The target is a GNAT family acetyltransferase from Pseudomonadota: MLQRTPLATEAMYLMMRRVFADMGYRRYEWKCDALNAPSRAAATRLGFQFEGIFRQALVYKGRNRDTAWFSIIDAEWPALQTAFEKWLAPENFDKDGQQIRRLADFR

The starting binder is an antibody Fv: VH: QVQLVQSGAEVKKPGASVKVSCKASGYTSKYYFINWVRQAPGQGLEWMGDINMNDGLIQYDKKFQGRVTMTRDTSISTAYMELSRLRSDDTAVYYCARVENEYYDSYSFDVWGQGTTVTVSS VL: DIQMTQSPSFLSASVGDRVTITCRASQGIDKYLAWYQQKPEKAPKRLIYAADKLASGVPSRFSGSGSGTEFTLTISSLQPEDFATYYCQQGLVFPITFGQGTKLEIK

Computed backbone of the complex, before any changes:
């Protein structure tokens, strides 16, 4: 699990860039268990917009689980792409590899 | 430097409602959550719910479902928590607290408001 | 709901002592655990996030460890200003839950 590394954020950026720029898709989706706190926080950091809860979308260990759905759409991507590219730029990392400005600061 | 500034202390009678505000200053991003956590005198911390300041999505603890309403006004970077049908055991300090994930690996409160004391007495 | 249980509930120690506080989760929470310090009539302050990451501005005498269900906060050399109540908090599954607290008094 790639916690607190620019590699994890860069991987997400590259996947989204491939989807929007290379494949021409109109949306990129994120889904998670509705009760998963860190996944919701990650979606928020990456710029995803909440769309809805799919009630009882999954059964896990004999209990229903709701799924929270988020997306980024093509109209939103150019601004997000700029923010990701500025965040990932070498000048945004110090000698120890720590970010100088947060991703949200570029949006 | 981010600060969360809460509205002032309140004294209420049982059955009334209270609305506490929490204003974020020093940072203009909307990509964060405001959580509400209360602490009765001499007791521990009790989570009440959260609101996503970006999209307005809310989670309530079941204990407060039906009595609590959380709202936001993004134009002034302010979250609100309203608790209705107050009882004496709602006497507590009510905190707002921020979650802003620098990477996608935690849900914890990096900034806390100063607290709002709500006293419910006959 | 995930119950968080701290041990001990009360601790008395001298300046310079090494102090250890433990926290147990009723279910596995990976590393989604934070520690807070709260002084009388003040808001809590985050010390540790992600089980073992030191929050900005927190003295290096504080450290955290653990994963899964058992976690530890350690103060390597107790200072007079460390007199406070300490809470653990899980951040994996809504509702967010806290331990009952550990009150640390300086002899």
């Amino acid at each position: 699990m790639l916690q607190r590394t620019p590699l994890a954020t860069e991987a997400m950026y590259l996947m989204m860039r491939r989807v929007f720029a290379d494949m021409g898709y109109r949306r990129y989706e994120w889904k998670c268990d509705a009760l998963n706190a860190p996944s919701r926080a990650a979606a928020t950091r990456l710029g995803f917009q909440f769309e809805g809860i799919f009630r009882q979308a999954l059964v896990y260990k004999g209990r229903n689980r709701d799924t929270a759905w988020f997306s980024i759409i093509d109209a939103e991507w150019p601004a997000l792409q700029t923010a990701f590219e500025k965040w990932l730029a070498p000048e945004n990392f110090d000698k120890d590899g720590q970010q100088i400005r947060r991703l949200a600061d570029f949006r | 430097q981010v600060q969360l500034v809460q509205s002032g202390a309140e004294v209420k009678k049982p059955g009334a409602s209270v609305k506490v505000s929490c204003k974020a200053s020093g940072y203009t991003s909307k990509y964060y959550f405001i959580n509400w956590v209360r602490q009765a005198p001499g007791q521990g911390l009790e989570w009440m719910g959260d609101i996503n300041m970006n999209d307005g999505l809310i989670q309530y603890d079941k204990k407060f479902q039906g009595r609590v309403t959380m709202t936001r006004d993004t134009s002034i970077s302010t979250a609100y928590m309203e608790l209705s049908r107050l009882r004496s055991d709602d006497t507590a300090v009510y905190y707002c607290a921020r979650v802003e994930n620098e990477y996608y690996d935690s849900y914890s409160f990096d900034v806390w408001g100063q607290g709002t004391t709500v006293t419910v007495s006959s | 709901d995930i119950q968080m249980t701290q041990s001990p509930s009360f601790l008395s120690a001298s300046v310079g002592d090494r102090v250890t506080i433990t926290c147990r989760a009723s279910q596995g929470i990976d590393k989604y655990l934070a520690w807070y310090q709260q002084k009388p009539e003040k808001a809590p302050k985050r010390l540790i996030y992600a089980a073992d990451k030191l929050a900005s501005g927190v003295p290096s005498r504080f450290s955290g460890s653990g994963s899964g269900t058992e976690f530890t906060l350690t103060i390597s050399s107790l200072q007079p200003e460390d007199f406070a109540t300490y809470y653990c908090q899980q951040g994996l599954v809504f509702p967010i839950t806290f331990g009952q607290g550990t009150k640390l008094e300086i002899k």

The site centres on the target's helical residues A37, P38, R40, A41, T44 and R45 and the preceding loop at L35 and N36. Around them lie F50 on a strand, R4 and T5 near the N-terminus, and W87, Q99 and R102 to R107. Binder residues are marked VH or VL, unmarked residues are the target's, and numbering is sequential along each chain. All structures and binding effects here are computed rather than measured, and may be mistaken.

Q: Should I prioritize VH R98→S when choosing which binders to make?

A: No particular reason; predicted binding is about unchanged. VH R98, at the base of CDR-H3, sits near the like-charged R102, while serine makes no lasting contact. Any relief of repulsion brings no net benefit, and the starting design remains the running best.

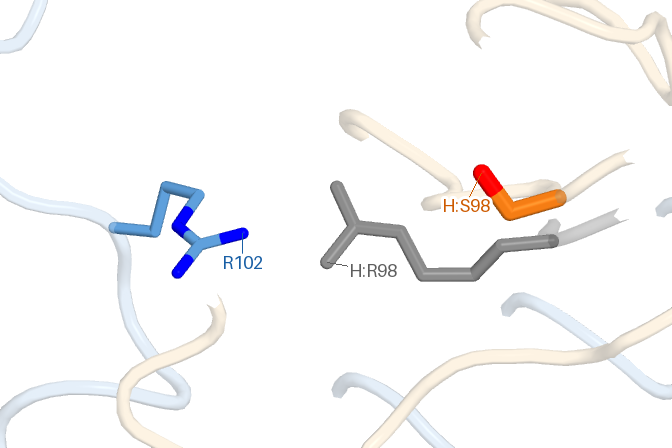
VH R98→S beside target R102, with the old side chain gray, the new one orange and the target blue. The close-ups each come from a single predicted structure, whose polar contacts are dashed; only those that persist from model to model count as bonds in the text.

Q: Could you tell me whether VL K53→Q/VL G91→F/VL F94→E improves predicted affinity?

A: No, predicted affinity drops sharply. In CDR-L3, VL F94 lies against L35 and A37 and VL G91 grazes A37 and P38; VL K53, in CDR-L2, has no stable partner. The variant cannot be placed reliably, so its contacts are unknown. Crowding by the new phenylalanine or loss of the old one's packing could be responsible.

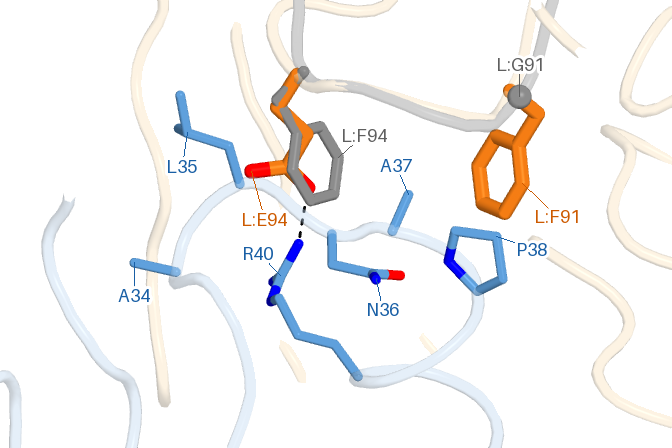
VL G91→F/VL F94→E with target L35, N36, A37 and P38.

Q: What happens to binding when the binder carries VH Y103→D/VL L92→S?

A: Binding probably stays level. VH Y103, in CDR-H3, rests against T5, W87 and Q99, whereas aspartate only brushes the target. VL S92 gives up leucine's contact with P38 but keeps the hydrogen bond to A37, which joins the two backbones and needs no particular side chain.

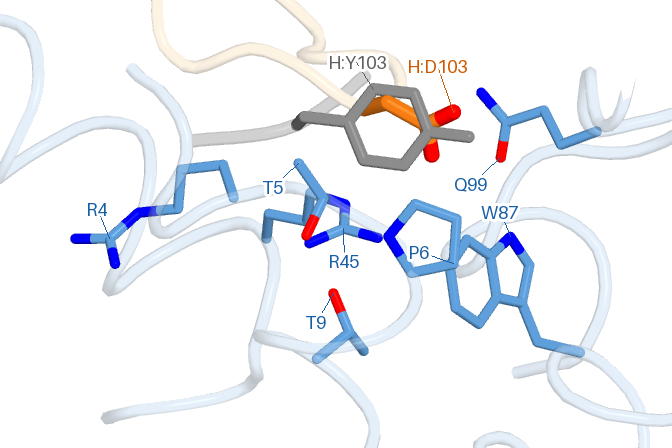
VH Y103→D with target T5, R45, W87 and Q99.

Q: Relative to the running best, would VH L57→Y/VH E102→I/VH Y103→F be expected to raise or lower binding?

A: Neither, most likely. In CDR-H2, VH Y57 keeps leucine's contacts with R40 and F50 and reaches I53. VH I102 loses glutamate's packing against R102 and a backbone hydrogen bond to R45, while VH F103 still meets T5 and W87. Gains and losses may cancel.

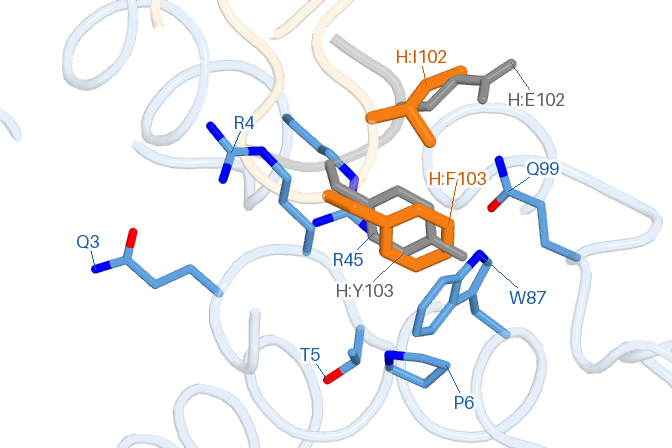
VH E102→I/VH Y103→F with target R4, T5, R45 and W87.

Q: Is the VH Y103→P/VH D105→G/VL L92→S variant worth pursuing?

A: Not for binding, which is predicted to be similar. VH P103 retains only T5 of tyrosine's partners. VH G105 trades aspartate's faint contact with Q3 and R4 for faint contact with P38, and VL S92 again holds the backbone bond to A37. This stretch of CDR-H3 appears tolerant.

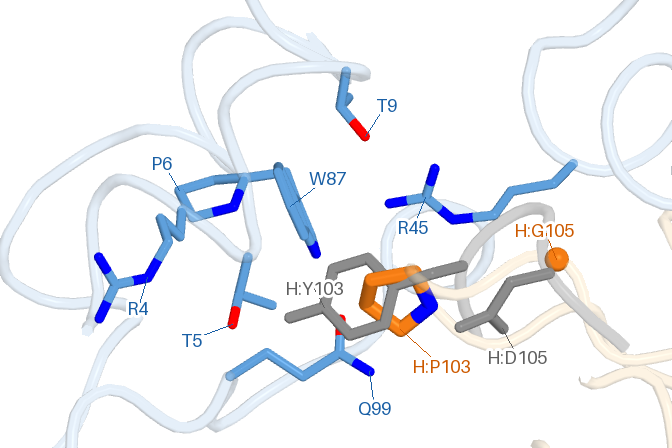
VH Y103→P/VH D105→G with target R4, T5, W87 and Q99.

Q: If VH N54→H/VH Y103→D/VH Y104→D were made, would you expect a stronger or weaker binder?

A: Neither; the prediction is comparable. Where asparagine in CDR-H2 hardly reaches the target, VH H54 hydrogen bonds to the F48 backbone and leans on Q49. VH D104 meets R4, a plausible partner for an acid, where tyrosine has none. Against these gains, VH D103 gives up the aromatic packing.

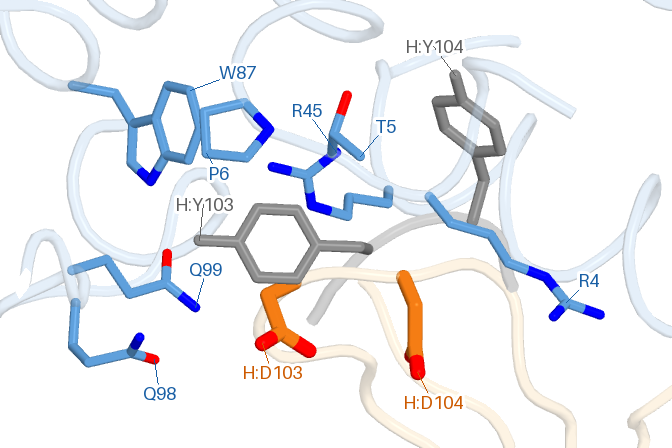
VH Y103→D/VH Y104→D with target R4, T5, Q98 and Q99.

Q: Should I prioritize VH Y103→D on its own?

A: No particular reason; modelled binding is about the same. Aspartate makes no lasting contact in place of tyrosine's with T5, W87 and Q99. This round isolates the substitution and suggests that a well-packed ring can still be dispensable.

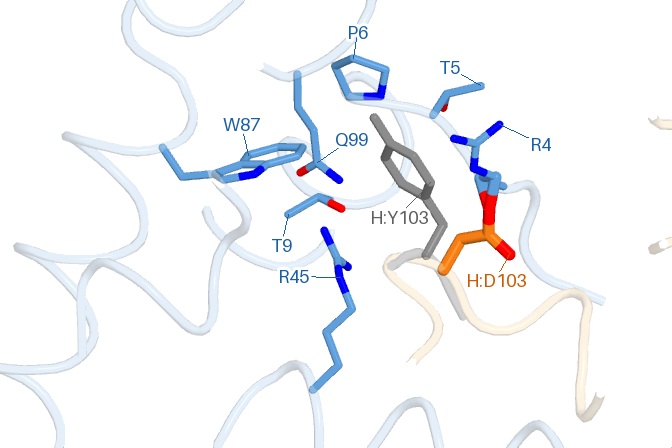
VH Y103→D with target T5, P6, W87 and Q99.

Q: Could you tell me whether VH D55→M/VH Y103→E/VL Y32→V improves predicted affinity?

A: No, it is predicted to hold steady. VH M55, in CDR-H2, extends aspartate's contact with F50 to T44 and F70, as suits a long hydrophobic chain. However, VH E103 has no stable partner, VL V32 in CDR-L1 meets M1 instead of P38, and VH F33 loses R40 and T44.

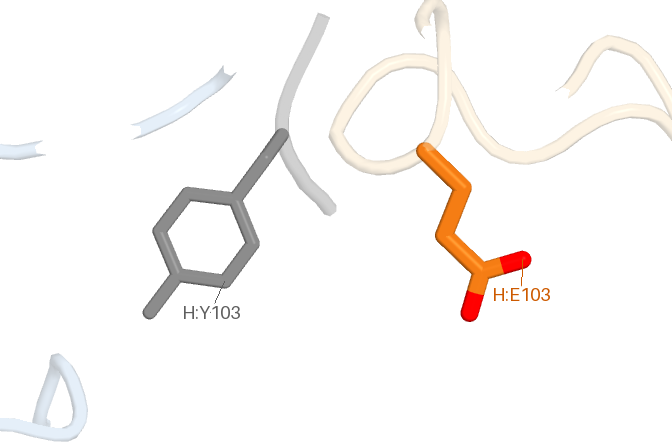
VH Y103→E, with the old binder laid onto the new pose and no target residue close enough to draw.

Q: What happens to binding with VH F33→Y/VH N101→P/VL V93→Y?

A: Binding probably improves, and this becomes the running best. VH F33, in CDR-H1, lies against R40, A41 and T44. Tyrosine keeps a ring on the helix and adds hydrogen bonds to T44 and the R40 backbone, as its hydroxyl allows. VH P101 extends asparagine's A41 contact to T44 and R45 and may stiffen CDR-H3. VL Y93 covers L35 and N36, where valine only skims L35. All three are plausible contributors, but this round cannot separate them.

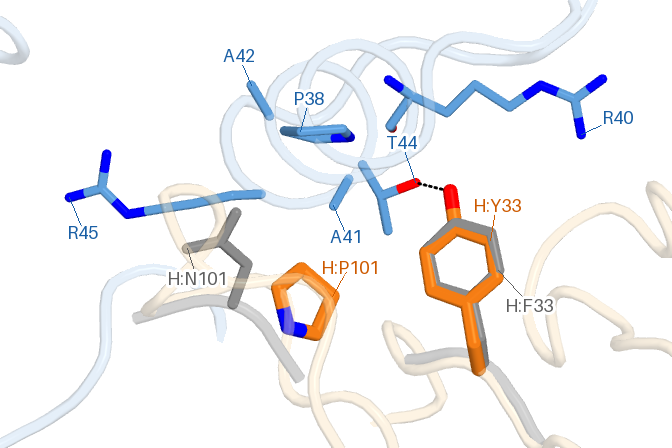
VH F33→Y/VH N101→P with target R40, A41, T44 and R45.

Q: Relative to the running best, would VL K53→R be expected to raise or lower binding?

A: Raise it, most likely, and it is carried forward. Neither lysine nor arginine holds a steady target contact, so direct contacts do not explain the gain. Elsewhere, VH Y103 settles against T5, P6 and W87 as VH E102 loses contacts with R45, W87 and Q99, so the effect may be indirect.

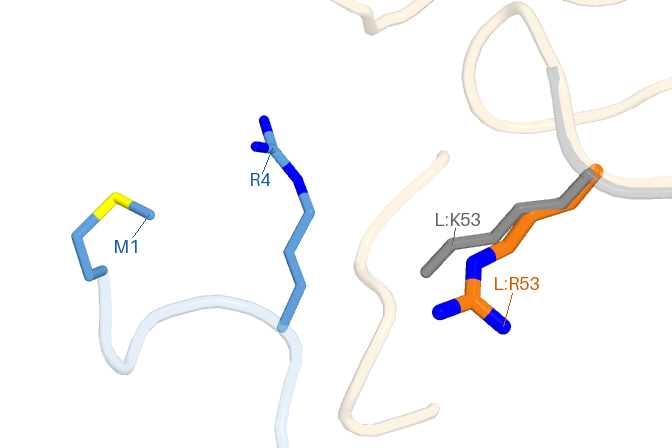
VL K53→R with target M1 and R4.

Q: Is the VH E100→W variant worth pursuing?

A: Not for binding; the prediction hardly moves. VH E100, in CDR-H3, lies against R102 and forms a salt bridge with it. Tryptophan keeps only the packing. Either its broad ring compensates or the charge pair contributes little.

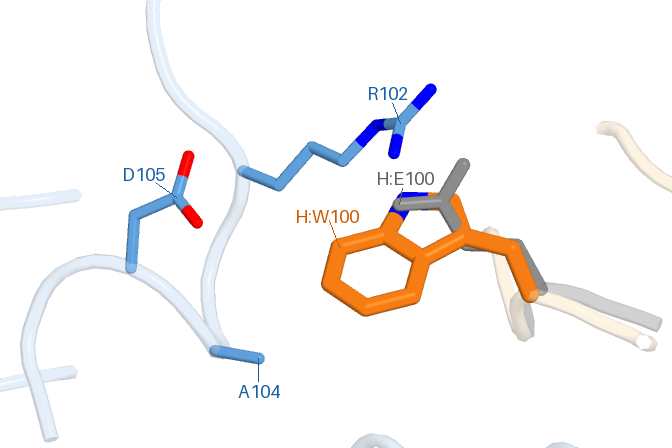
VH E100→W with target R102, A104 and D105.

Q: If VH L57→V/VH Y104→D were made, would you expect a stronger or weaker binder?

A: Stronger, by prediction, and both join the running best. VH L57 touches R40, F50 and F70, while the shorter valine keeps only F50. VH Y104 now rests on R4, which aspartate merely grazes. These shrinking contacts do not explain the improvement. An acid may suit the arginine-rich surroundings, though the earlier combination containing VH D104 comes out level.

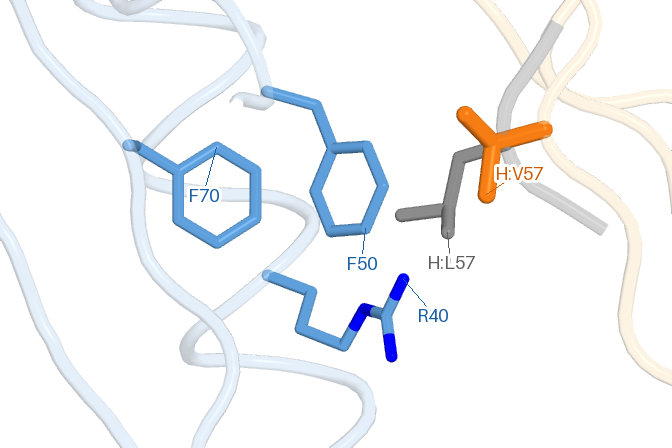
VH L57→V with target R40, F50 and F70.

Q: Should I prioritize VH V57→H/VH Y107→I/VL K31→E?

A: No, deprioritize it; predicted binding falls steeply. VH H57 meets R101 and D105 instead of F50. VH I107, in CDR-H3, loses tyrosine's hold on A37 and A41, and VL E31, in CDR-L1, lands on A37 where lysine is near R4. Such different partners suggest that the whole Fv has reoriented, with no single substitution clearly to blame.

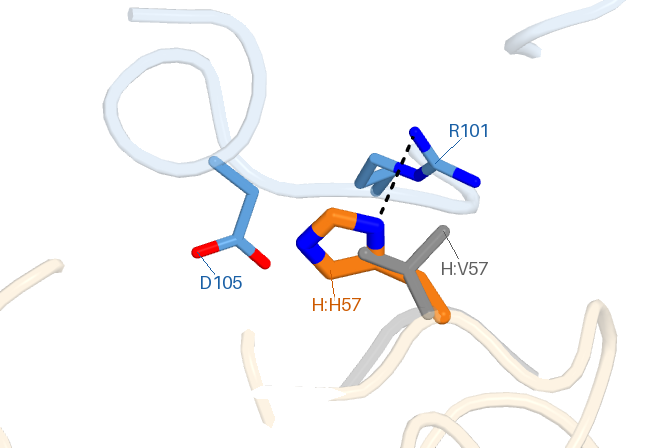
VH V57→H with target R101 and D105, the old binder laid onto the new pose.

Q: Could you tell me whether VH Y31→W/VL R53→K improves predicted affinity?

A: No, computed affinity is steady, and neither is kept. VH W31, in CDR-H1, retains tyrosine's contacts with A104 and R107 and adds T44 and G47. VL K53 loses arginine's slight touch on R4. Since that reverses an earlier gain, tryptophan might be offsetting a loss, but it is not tested alone.

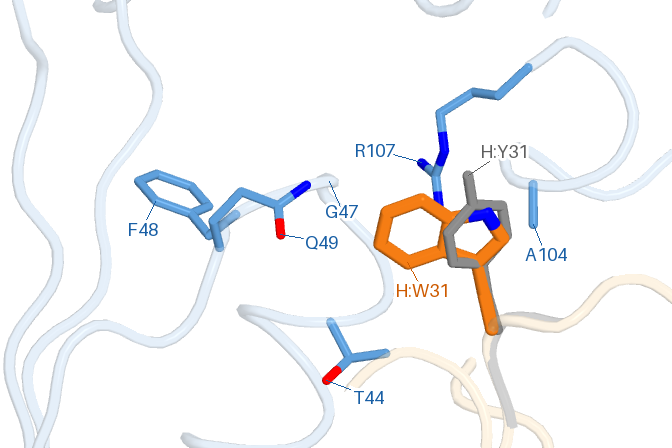
VH Y31→W with target T44, G47, A104 and R107.

Q: What happens to binding when the binder carries VH Y33→N/VL L92→T?

A: Binding probably deteriorates. VH N33 loses tyrosine's packing against A41 and its hydrogen bonds to R40 and T44, presumably being too short to reach. VL T92 loses P38 but keeps the backbone bond to A37. Serine there does the same in rounds that come out level, making VH N33 the likelier cause.

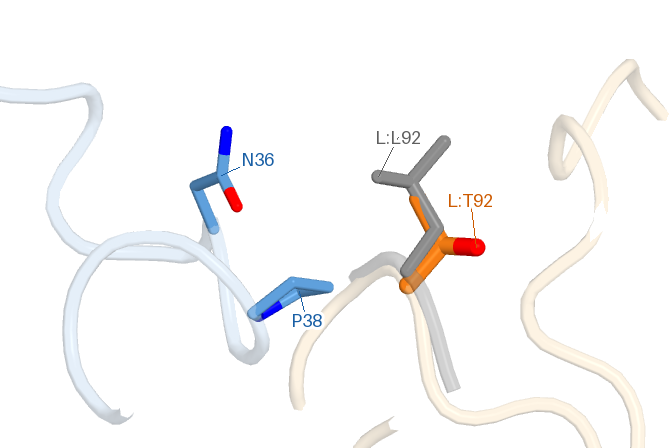
VL L92→T with target N36 and P38.

Q: Relative to the running best, would VL F94→H be expected to raise or lower binding?

A: Neither; it would likely leave binding unchanged. Histidine preserves the backbone pairing with L35 and the contact with A37, and replaces packing against L35 with a further hydrogen bond to its backbone. A polar ring seems to serve as well here.

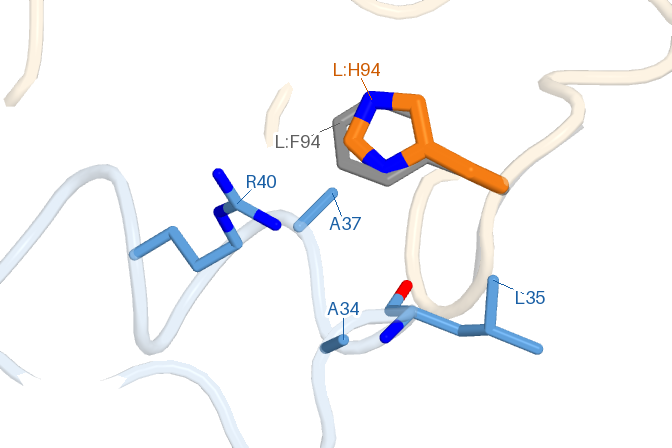
VL F94→H with target A34, L35, A37 and R40.

Q: Is the VH Y33→F/VH P101→D/VL Y93→V variant worth pursuing?

A: No, it is predicted to bind worse. VH F33 still lies on the helix but lacks the hydroxyl for bonding to R40 and T44. VL V93 withdraws from N36 and scarcely reaches L35. VH D101 keeps A41 and adds R45, while VH E102 loses its salt bridge to that arginine. This supports the earlier trio at these positions without ranking its members.

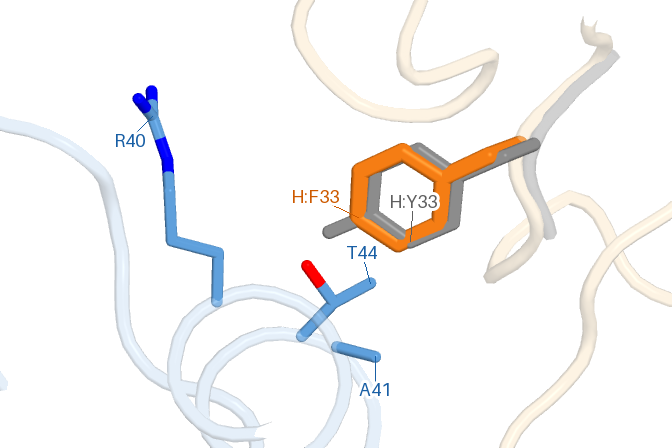
VH Y33→F with target R40, A41 and T44.

Q: If VH E100→A/VH P101→F/VH D104→E were made, would you expect a stronger or weaker binder?

A: Weaker, as modelled. VH A100 loses the salt bridge to R102 and most of the packing. VH F101 meets T44 and R45 instead of A41, and the longer VH E104 reaches R4 more fully. VH Y33 also loses its hydrogen bonds, so the bulky phenylalanine may be displacing it, although the substitutions are not separated.

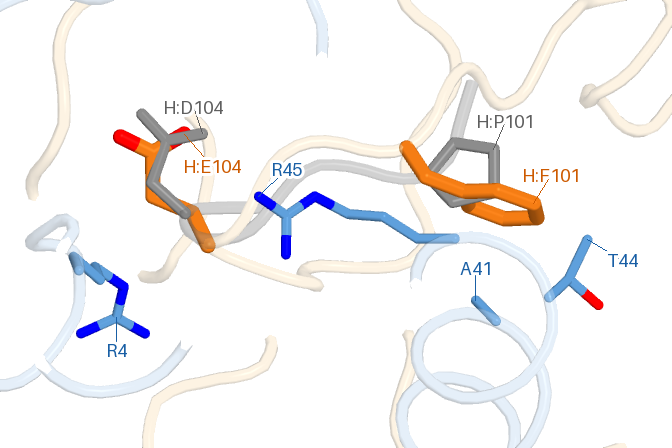
VH P101→F/VH D104→E with target R4, A41, T44 and R45.

The overall best carries VH F33→Y/VH L57→V/VH N101→P/VH Y104→D/VL K53→R/VL V93→Y. It is predicted to bind far better than the start, with a confidently modelled interface.

Its sequence is: VH: QVQLVQSGAEVKKPGASVKVSCKASGYTSKYYYINWVRQAPGQGLEWMGDINMNDGVIQYDKKFQGRVTMTRDTSISTAYMELSRLRSDDTAVYYCARVEPEYDDSYSFDVWGQGTTVTVSS VL: DIQMTQSPSFLSASVGDRVTITCRASQGIDKYLAWYQQKPEKAPKRLIYAADRLASGVPSRFSGSGSGTEFTLTISSLQPEDFATYYCQQGLYFPITFGQGTKLEIK

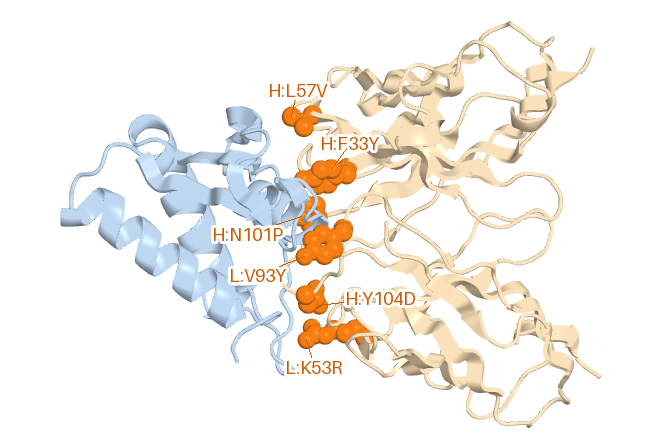
The whole final complex, with the target pale blue, the binder pale orange and side chains that differ from the start as orange spheres.

The predictions favor a binder that covers the target's helix from A37 to R45 and the loop before it. The best-supported choice is tyrosine at VH 33, packing against A41 while hydrogen bonding to T44 and the R40 backbone, together with a compact proline at VH 101 and a tyrosine at VL 93 over L35 and N36. VH Y107 covers the helix's alanines. VL 92 and VL 94 supply backbone hydrogen bonds, with leucine or serine accepted at the former and phenylalanine or histidine at the latter.

At the edges, the predictions favor a small hydrophobic valine at VH 57 against F50, paired with aspartate at VH 104, and arginine at VL 53 for reasons that remain unclear. Glutamates at VH 100 and VH 102 complement R102 and R45, though tryptophan also serves at VH 100. VH 103 is permissive, at least in the starting design.

The changes to avoid are all inferred from combined substitutions: removing the ring or hydroxyl of VH Y33, putting a bulky or acidic residue at VH 101, shrinking VL Y93, enlarging VL G91 while making VL 94 acidic, and replacing VH Y107 alongside VH V57 and VL K31. Extra contacts at the rim do not reliably improve predicted binding, so preserving the fit on the central helix comes first.